# Side-chain swaps in a minibinder for a blue copper domain

The target was a blue (type 1) copper domain-containing protein from unclassified Chloroflexota. Its site, formed mostly of loops, offered an 80-residue minibinder a mixture of nonpolar, polar and charged groups.

Target sequence: MMGPGGMMGLGAGPTAPAGTSVRMAGSRFEPSVLTIAQGEAVRWFNDDALPHTVSATDGSWDSGNLAPGQSFERRFDAMGSYPYLCRYHPGMTGTVEVTGP

Starting binder: QPLSLAQYERLFYLYVGGLFFLVDFFIRNYIYAAQGEPLLPGYRRLTEEDVREIWRQFESMVREIARLARRIRELRRALQ

The two are predicted to dock like this:
């Protein structure tokens, strides 16, 4: 089905390819906690038949709706802990931990 | 650490918005699709298991929204 890339980034190319991905399957983020280095990007891929989002719990960023097969990519330039959730599925949560280089 | 009032309010609105989207998705991709209307782009016909999962999520979302509303009321009273 057409439509890869969703809201931000169409996958590889605009940033260095992320070696780090989060799969959305079974209404879960896999892995639910991901540690990356400052300046690296994370790619979320919806591998479910249902829609999902990747929404920061503090409201600062949001992928918007991700249909099956769509992905969302975000670079994390500042160290810290970045919790997020799917706003369609209470309990579907994850965290990106960003450490120094 | 406990969330602030503003953070609880943000979560409440995130889930309310999510619930409206999920209801609209269900109506279009299940109810209307069963009547011959086209599916939303990028989606397939929902299976019986998908429908059961969506109903579980409707219940979960309503429960969580209610919990957040009660917590917001409690925090607002504590500030008065």
């Amino acid at each position: 089905m057409m439509g890869p890339g969703g809201m931000m980034g169409l996958g590889a190319g605009p940033t260095a390819p992320a070696g780090t991905s989060v799969r959305m399957a079974g209404s879960r983020f896999e892995p639910s906690v991901l540690t990356i280095a400052q300046g690296e990007a994370v790619r979320w891929f919806n591998d479910d038949a249902l829609p999902h989002t990747v929404s920061a719990t503090d409201g600062s960023w949001d992928s918007g709706n991700l249909a099956p097969g769509q992905s969302f990519e975000r670079r994390f330039d500042a160290m810290g802990s970045y919790p997020y959730l799917c706003r369609y599925h209470p309990g579907m949560t994850g965290t990106v931990e960003v450490t120094g280089p | 650490q406990p969330l602030s009032l503003a953070q609880y309010e943000r979560l409440f609105y995130l889930y309310v918005g999510g619930l409206f989207f999920l209801v609209d998705f269900f109506i279009r991709n299940y109810i209307y699709a069963a009547q011959g209307e086209p599916l939303l782009p990028g989606y397939r016909r929902l299976t019986e298991e998908d429908v059961r999962e969506i109903w579980r999520q409707f219940e979960s979302m309503v429960r969580e929204i209610a919990r957040l509303a009660r917590r917001i009321r409690e925090l607002r009273r504590a500030l008065q």

Initially, the binder's first helix ran past target Asp58, Arg87, Tyr88, Asn65 and Pro51. Its connecting loop reached target Ala49, Ala67 and Pro68, and its second helix met target Leu50, Tyr88, His89 and Pro90. Each variant was made from, and compared with, the best binder so far, called the incumbent. All structures and outcomes were computed predictions, untested by experiment.

## Glutamine 57 to glutamate

Swapping glutamine 57 to glutamate, in the binder's second helix, gave a variant that ranked far worse. Both side chains lay against target His89, so the contacts did not explain the drop. Since their shapes are similar, the likely cost was a negative charge in partly buried surroundings.

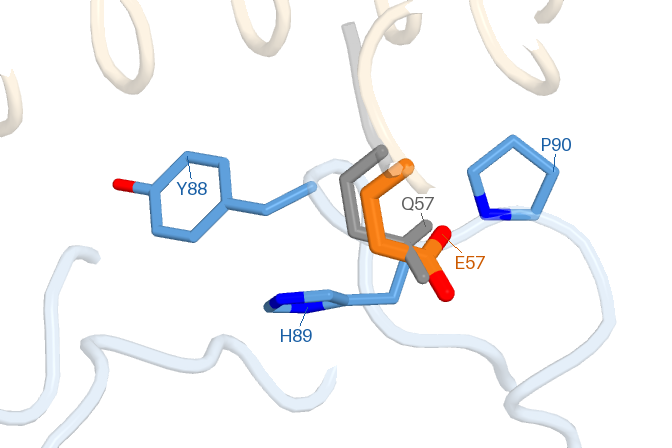
Binder glutamine 57 (gray, old) to glutamate (orange, new), with target Tyr88, His89 and Pro90 (blue). Only one of the repeated predictions is pictured each time, with dashes for its possible hydrogen bonds; a bond that most other predictions lack is treated as absent in the text.

## Glycine 18 to aspartate

With glycine 18 changed to aspartate in the first helix, the binder was predicted to bind better. Glycine had only grazed target Arg87 and Tyr88. Aspartate formed a salt bridge with Arg87, hydrogen-bonded to target Asn65, and met Tyr88 through packing and a backbone hydrogen bond. The pose shifted too, bringing binder Leu22 against Tyr88. Charge pairing plausibly drove the gain, and this variant became the incumbent.

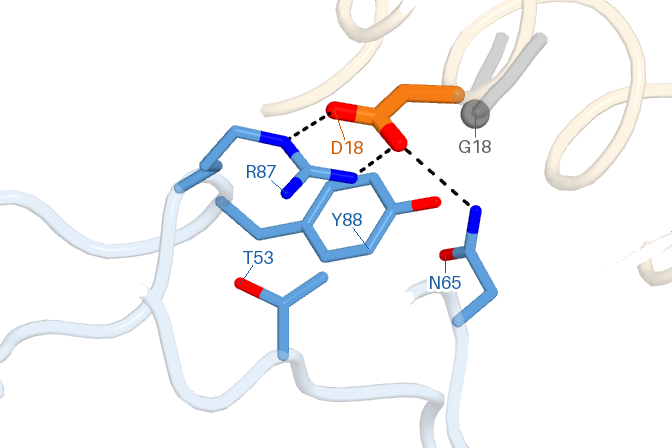
Binder glycine 18 to aspartate, the old binder overlaid on the new pose, with target Thr53, Asn65, Arg87 and Tyr88.

## Phenylalanine 25 to tryptophan

The swap of phenylalanine 25 to tryptophan ranked far worse. From the first helix, phenylalanine had covered target Leu50, Pro51 and Pro68, whereas the variant could not be placed reliably. The larger indole ring may not have fitted that space.

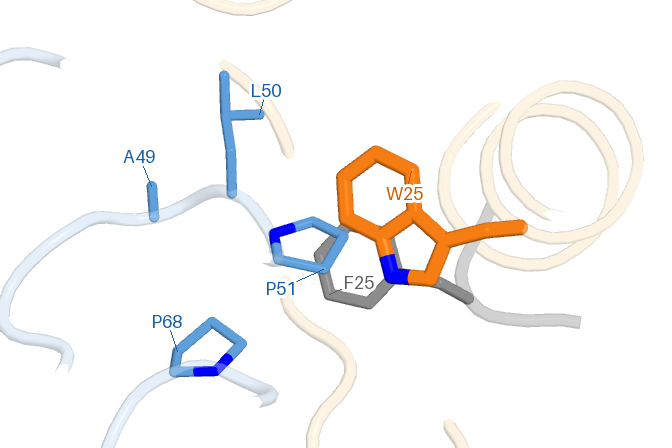
Binder phenylalanine 25 to tryptophan, with target Ala49, Leu50, Pro51 and Pro68.

## Aspartate 18 to proline and phenylalanine 21 to leucine

Changing aspartate 18 to proline and phenylalanine 21 to leucine made predicted binding far worse. No dependable pose emerged. Proline removed the charge that had paired with target Arg87 and could have distorted the first helix, while leucine replaced a ring touching target Pro51, Asn65 and Ala67. Either swap could have been responsible.

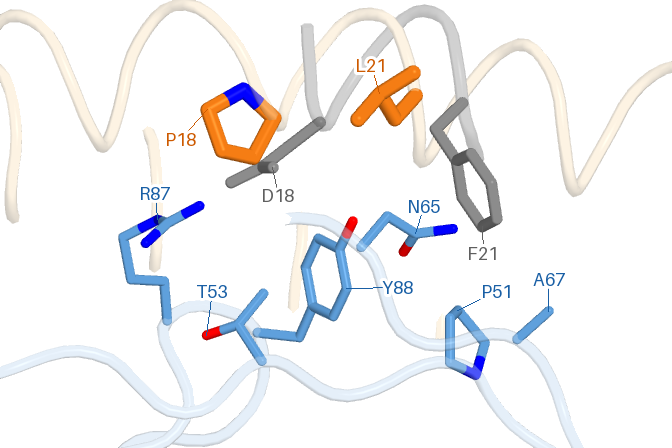
Binder aspartate 18 to proline and phenylalanine 21 to leucine, with target Pro51, Thr53, Asn65, Ala67, Arg87 and Tyr88.

## Phenylalanine 21 to alanine and tyrosine 43 to valine

A variant combining phenylalanine 21 to alanine with tyrosine 43 to valine ranked far worse, and its placement was uncertain. The two binder rings, in the first helix and loop respectively, had together covered target Pro51, Asn65, Ala67 and Pro68. Smaller side chains probably left that surface poorly filled, though their effects could not be separated.

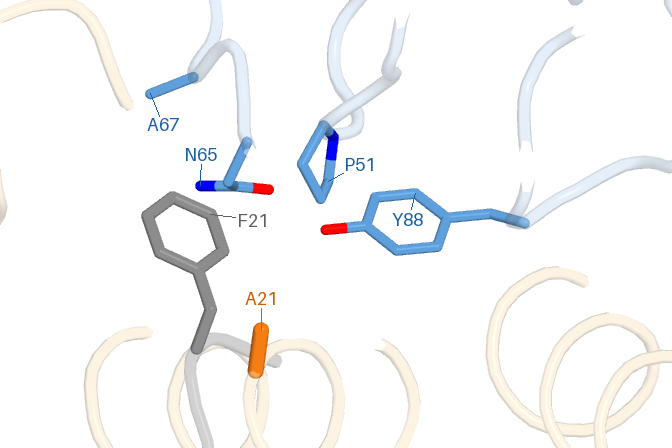
Binder phenylalanine 21 to alanine, with target Pro51, Asn65, Ala67 and Tyr88.

## Proline 41 to isoleucine

The loop swap of proline 41 to isoleucine was predicted to bind far worse. Proline had merely brushed target Pro68, yet without it the binder had no convincing placement. Because proline restricts backbone rotation, it may have served mainly to hold the binder's loop in shape.

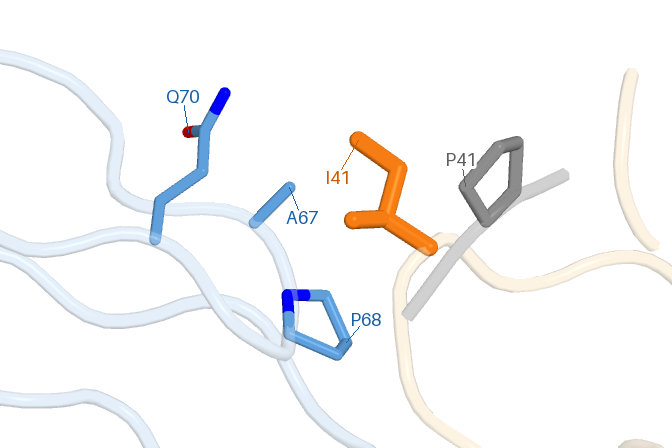
Binder proline 41 to isoleucine, with target Ala67, Pro68 and Gln70.

## Glutamine 57 to methionine

Changing glutamine 57 to methionine produced a variant that ranked better. In the incumbent, glutamine had touched target Tyr88 and hydrogen-bonded to target His89. Methionine gave up that bond but lay against both residues and reached target Pro51. Together with the glutamate result, this suggested that a flexible, nonpolar chain suited the space among these rings. Met57 joined Asp18 in the new incumbent.

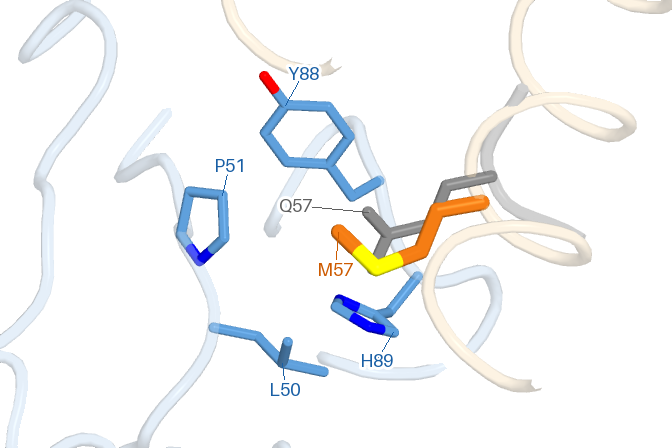
Binder glutamine 57 to methionine, with target Leu50, Pro51, Tyr88 and His89.

## Leucine 14 to asparagine

The ranking was essentially unchanged by swapping leucine 14 to asparagine in the first helix. Either side chain rested against target Arg87, so that contact apparently did not require a hydrophobic partner. The incumbent kept leucine.

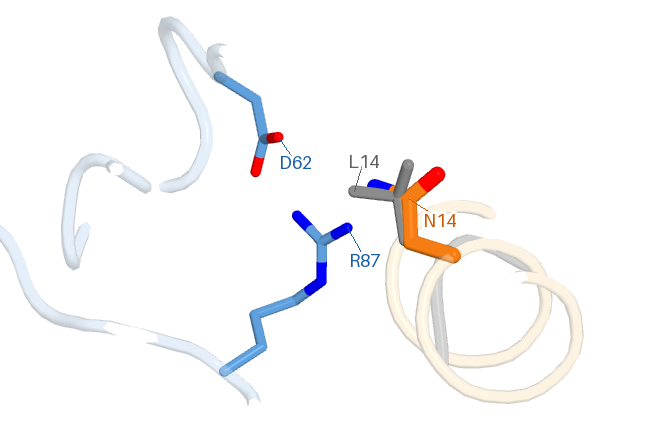
Binder leucine 14 to asparagine, with target Asp62 and Arg87.

## Arginine 44 to serine

With arginine 44 changed to serine, the binder ranked far worse. Arginine had reached from the loop to hydrogen-bond with the backbone of target Asp47 and Asp48, and had lain against Asp48 and Ala49. The variant lacked a reliable pose, perhaps because serine had neither the reach nor the charge for this acidic stretch.

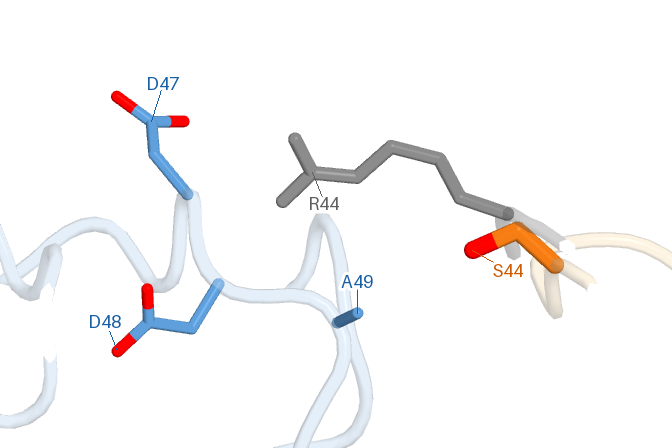
Binder arginine 44 to serine, with target Asp47, Asp48 and Ala49.

## Glycine 42 to isoleucine

Swapping glycine 42 to isoleucine made predicted binding worse. Glycine had skimmed target Pro68 and Gly69. Isoleucine found no lasting contact, and neighbouring binder Tyr43 lost touch with target Ala67. A branched side chain may have disfavoured a loop conformation that glycine allowed.

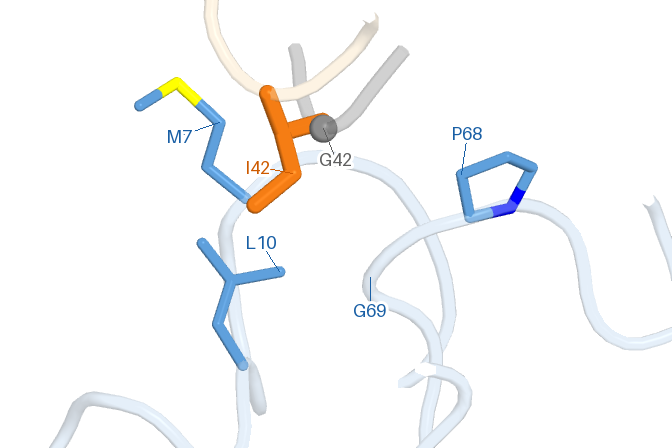
Binder glycine 42 to isoleucine, with target Met7, Leu10, Pro68 and Gly69.

## Tyrosine 15 to arginine

The first-helix swap of tyrosine 15 to arginine ranked about level with the incumbent and was not kept. Like tyrosine, arginine lay against target Arg87. It added a hydrogen bond to that residue's backbone but brought like charges together, while binder Met57 lost contact with target Pro51. These effects may have cancelled.

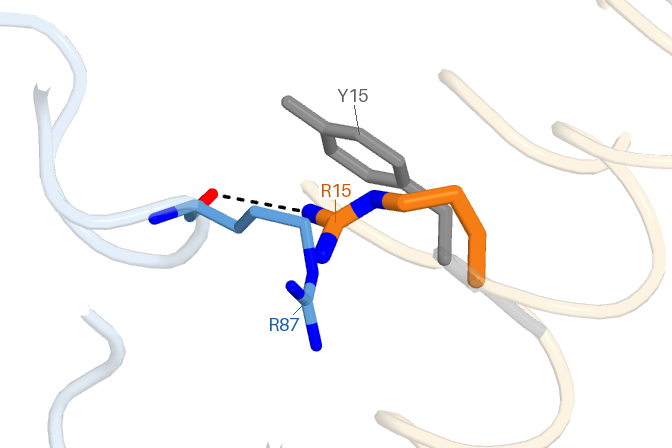
Binder tyrosine 15 to arginine, with target Arg87.

## Glycine 42 to alanine and arginine 44 to leucine

Together, glycine 42 to alanine and arginine 44 to leucine ranked far worse. Alanine made no persistent contact, leucine left target Asp47 through Ala49 and only grazed target Pro68, and binder Tyr43 again lost target Ala67. Single swaps at both loop positions had already done harm, so both may have contributed here.

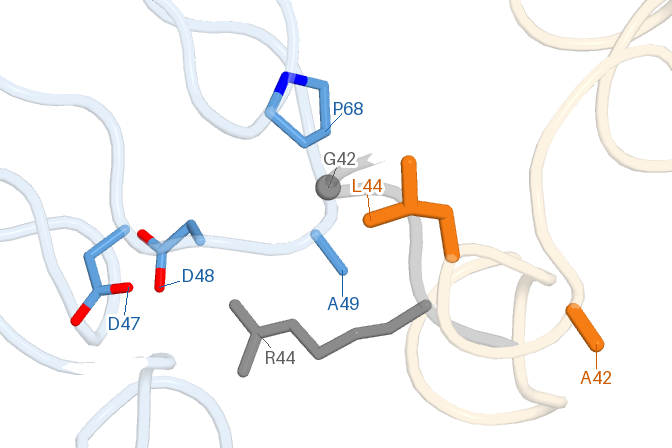
Binder arginine 44 to leucine and glycine 42 to alanine, with target Asp47, Asp48, Ala49 and Pro68.

## Phenylalanine 21 to tyrosine and methionine 57 to glutamine

The variant pairing phenylalanine 21 to tyrosine with methionine 57 to glutamine was predicted to bind worse. Tyrosine preserved the ring's contacts with target Pro51 and Asn65. Glutamine regained its hydrogen bond to target His89 but did not reach Pro51, and binder Tyr15 lost target Arg87. Undoing the earlier methionine gain could have explained the decline, leaving the tyrosine's effect unresolved.

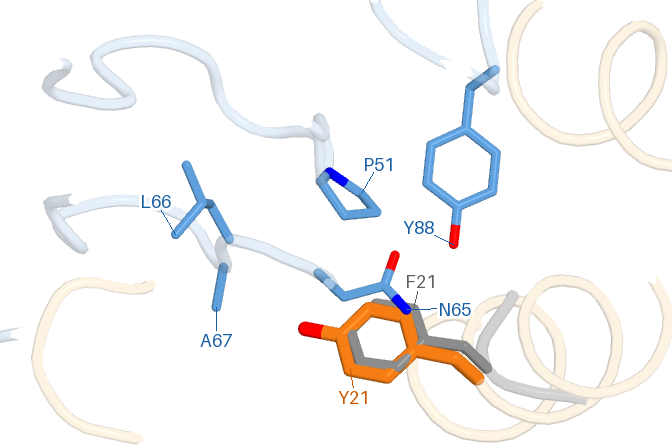
Binder phenylalanine 21 to tyrosine, with target Pro51, Asn65, Leu66, Ala67 and Tyr88.

## Phenylalanine 21 to threonine

On its own, phenylalanine 21 to threonine ranked worse. Threonine still touched target Asn65 but no longer reached target Pro51. Elsewhere, binder Asp18 and Arg44 lost hydrogen bonds, although binder Leu3 and Asp18 gained packing contacts. The small polar side chain was probably a poor substitute for a broad ring against the proline.

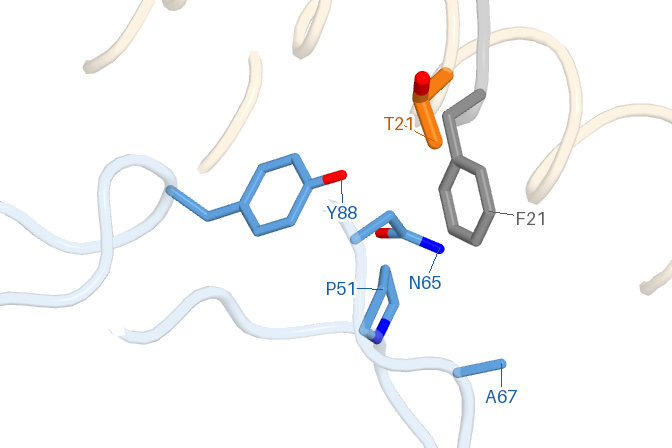
Binder phenylalanine 21 to threonine, with target Pro51, Asn65, Ala67 and Tyr88.

## Leucine 14 to arginine

Predicted binding stayed about the same after swapping leucine 14 to arginine. The new side chain retained contact with target Arg87, touched target Asp62 and hydrogen-bonded to the backbone of target Gly59. Repulsion from Arg87 may have offset those additions, or, as asparagine had suggested, the position was simply tolerant. Leucine stayed.

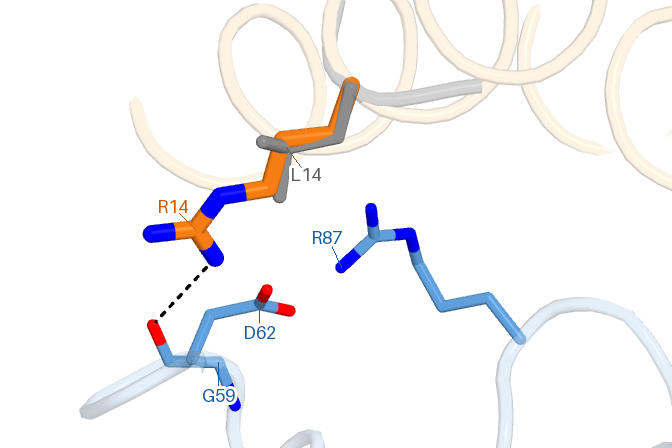
Binder leucine 14 to arginine, with target Gly59, Asp62 and Arg87.

## Arginine 44 to lysine

Changing arginine 44 to lysine left the ranking about where it was, and the incumbent stood. Lysine kept contact with target Ala49 but lacked the backbone hydrogen bonds to target Asp47 and Asp48. Set beside serine and leucine, this implied that a long, positive side chain mattered more than those particular bonds.

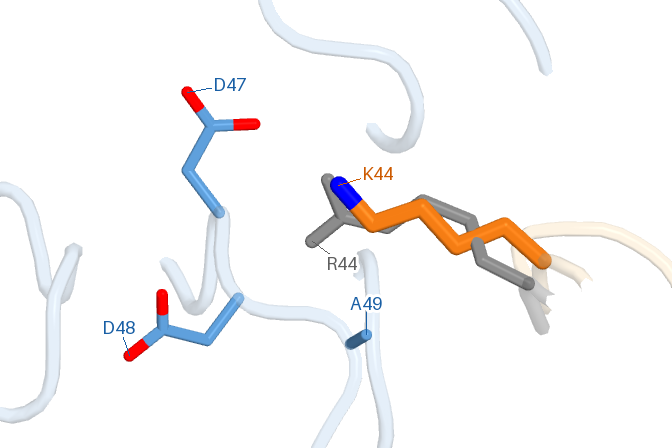
Binder arginine 44 to lysine, with target Asp47, Asp48 and Ala49.

## Arginine 10 to serine

The swap of arginine 10 to serine, early in the first helix, made no appreciable difference to the ranking and was not carried forward. Neither residue held a consistent contact with the target in this comparison, so there was probably little to lose.

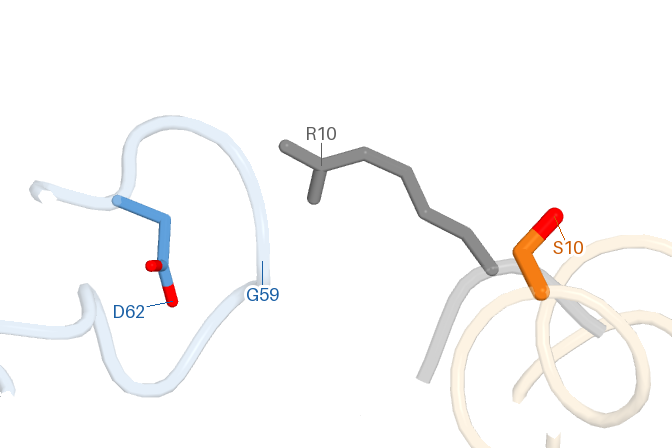
Binder arginine 10 to serine, with target Gly59 and Asp62.

## Phenylalanine 25 to leucine and methionine 61 to isoleucine

Combining phenylalanine 25 to leucine with methionine 61 to isoleucine gave a variant predicted to bind better, and it became the incumbent. Leucine kept target Pro51 but relinquished target Leu50 and Pro68. In the second helix, isoleucine met target Tyr88 as methionine had.

Binder Leu3, Leu11 and Leu14 gained contacts with target Asp58, Gly59 and Asp62, respectively. Meanwhile, binder Asp18 lost its hydrogen bonds to target Asn65 and Tyr88, and binder Arg44 lost its bond to target Asp47. The helices may have settled more favourably overall, but neither swap could be credited alone.

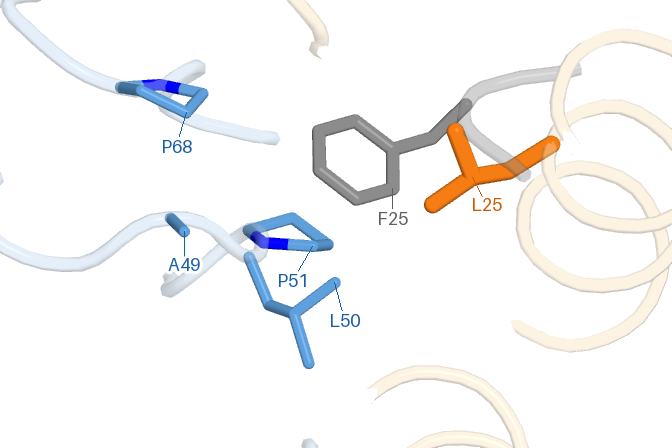
Binder phenylalanine 25 to leucine, with target Ala49, Leu50, Pro51 and Pro68.

## The resulting binder

The best design overall: QPLSLAQYERLFYLYVGDLFFLVDLFIRNYIYAAQGEPLLPGYRRLTEEDVREIWRMFESIVREIARLARRIRELRRALQ

It carried glycine 18 to aspartate, phenylalanine 25 to leucine, glutamine 57 to methionine and methionine 61 to isoleucine. It ranked far better than the starting binder, and its interface was predicted with confidence.

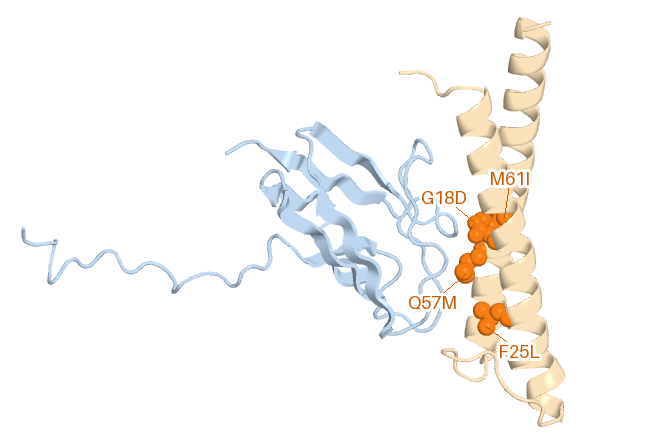
The final complex, with the target pale blue, the binder pale orange and side chains that differ from the start as orange spheres.

## What this target wanted from a binder

The predictions favoured a nonpolar centre over target Pro51 and Tyr88. On the binder, that meant an aromatic ring at position 21 and methionine at 57, supported by Leu22 and the jointly introduced Leu25 and Ile61. They also favoured complementary charges on either side: aspartate at binder position 18 facing target Arg87, and arginine or lysine at 44 near target Asp47 and Asp48.

The binder's loop fared best with Pro41 and Gly42 intact, probably because they positioned Tyr43 over target Ala67 and Pro68. Binder positions 10, 14 and 15 tolerated the swaps tried, and extra hydrogen bonds there brought no clear gain.

The changes to avoid in the binder, according to the predictions, were a negative charge at 57, a larger ring at 25, a small polar residue at 21, a short neutral one at 44, and bulky branched replacements at 41 or 42.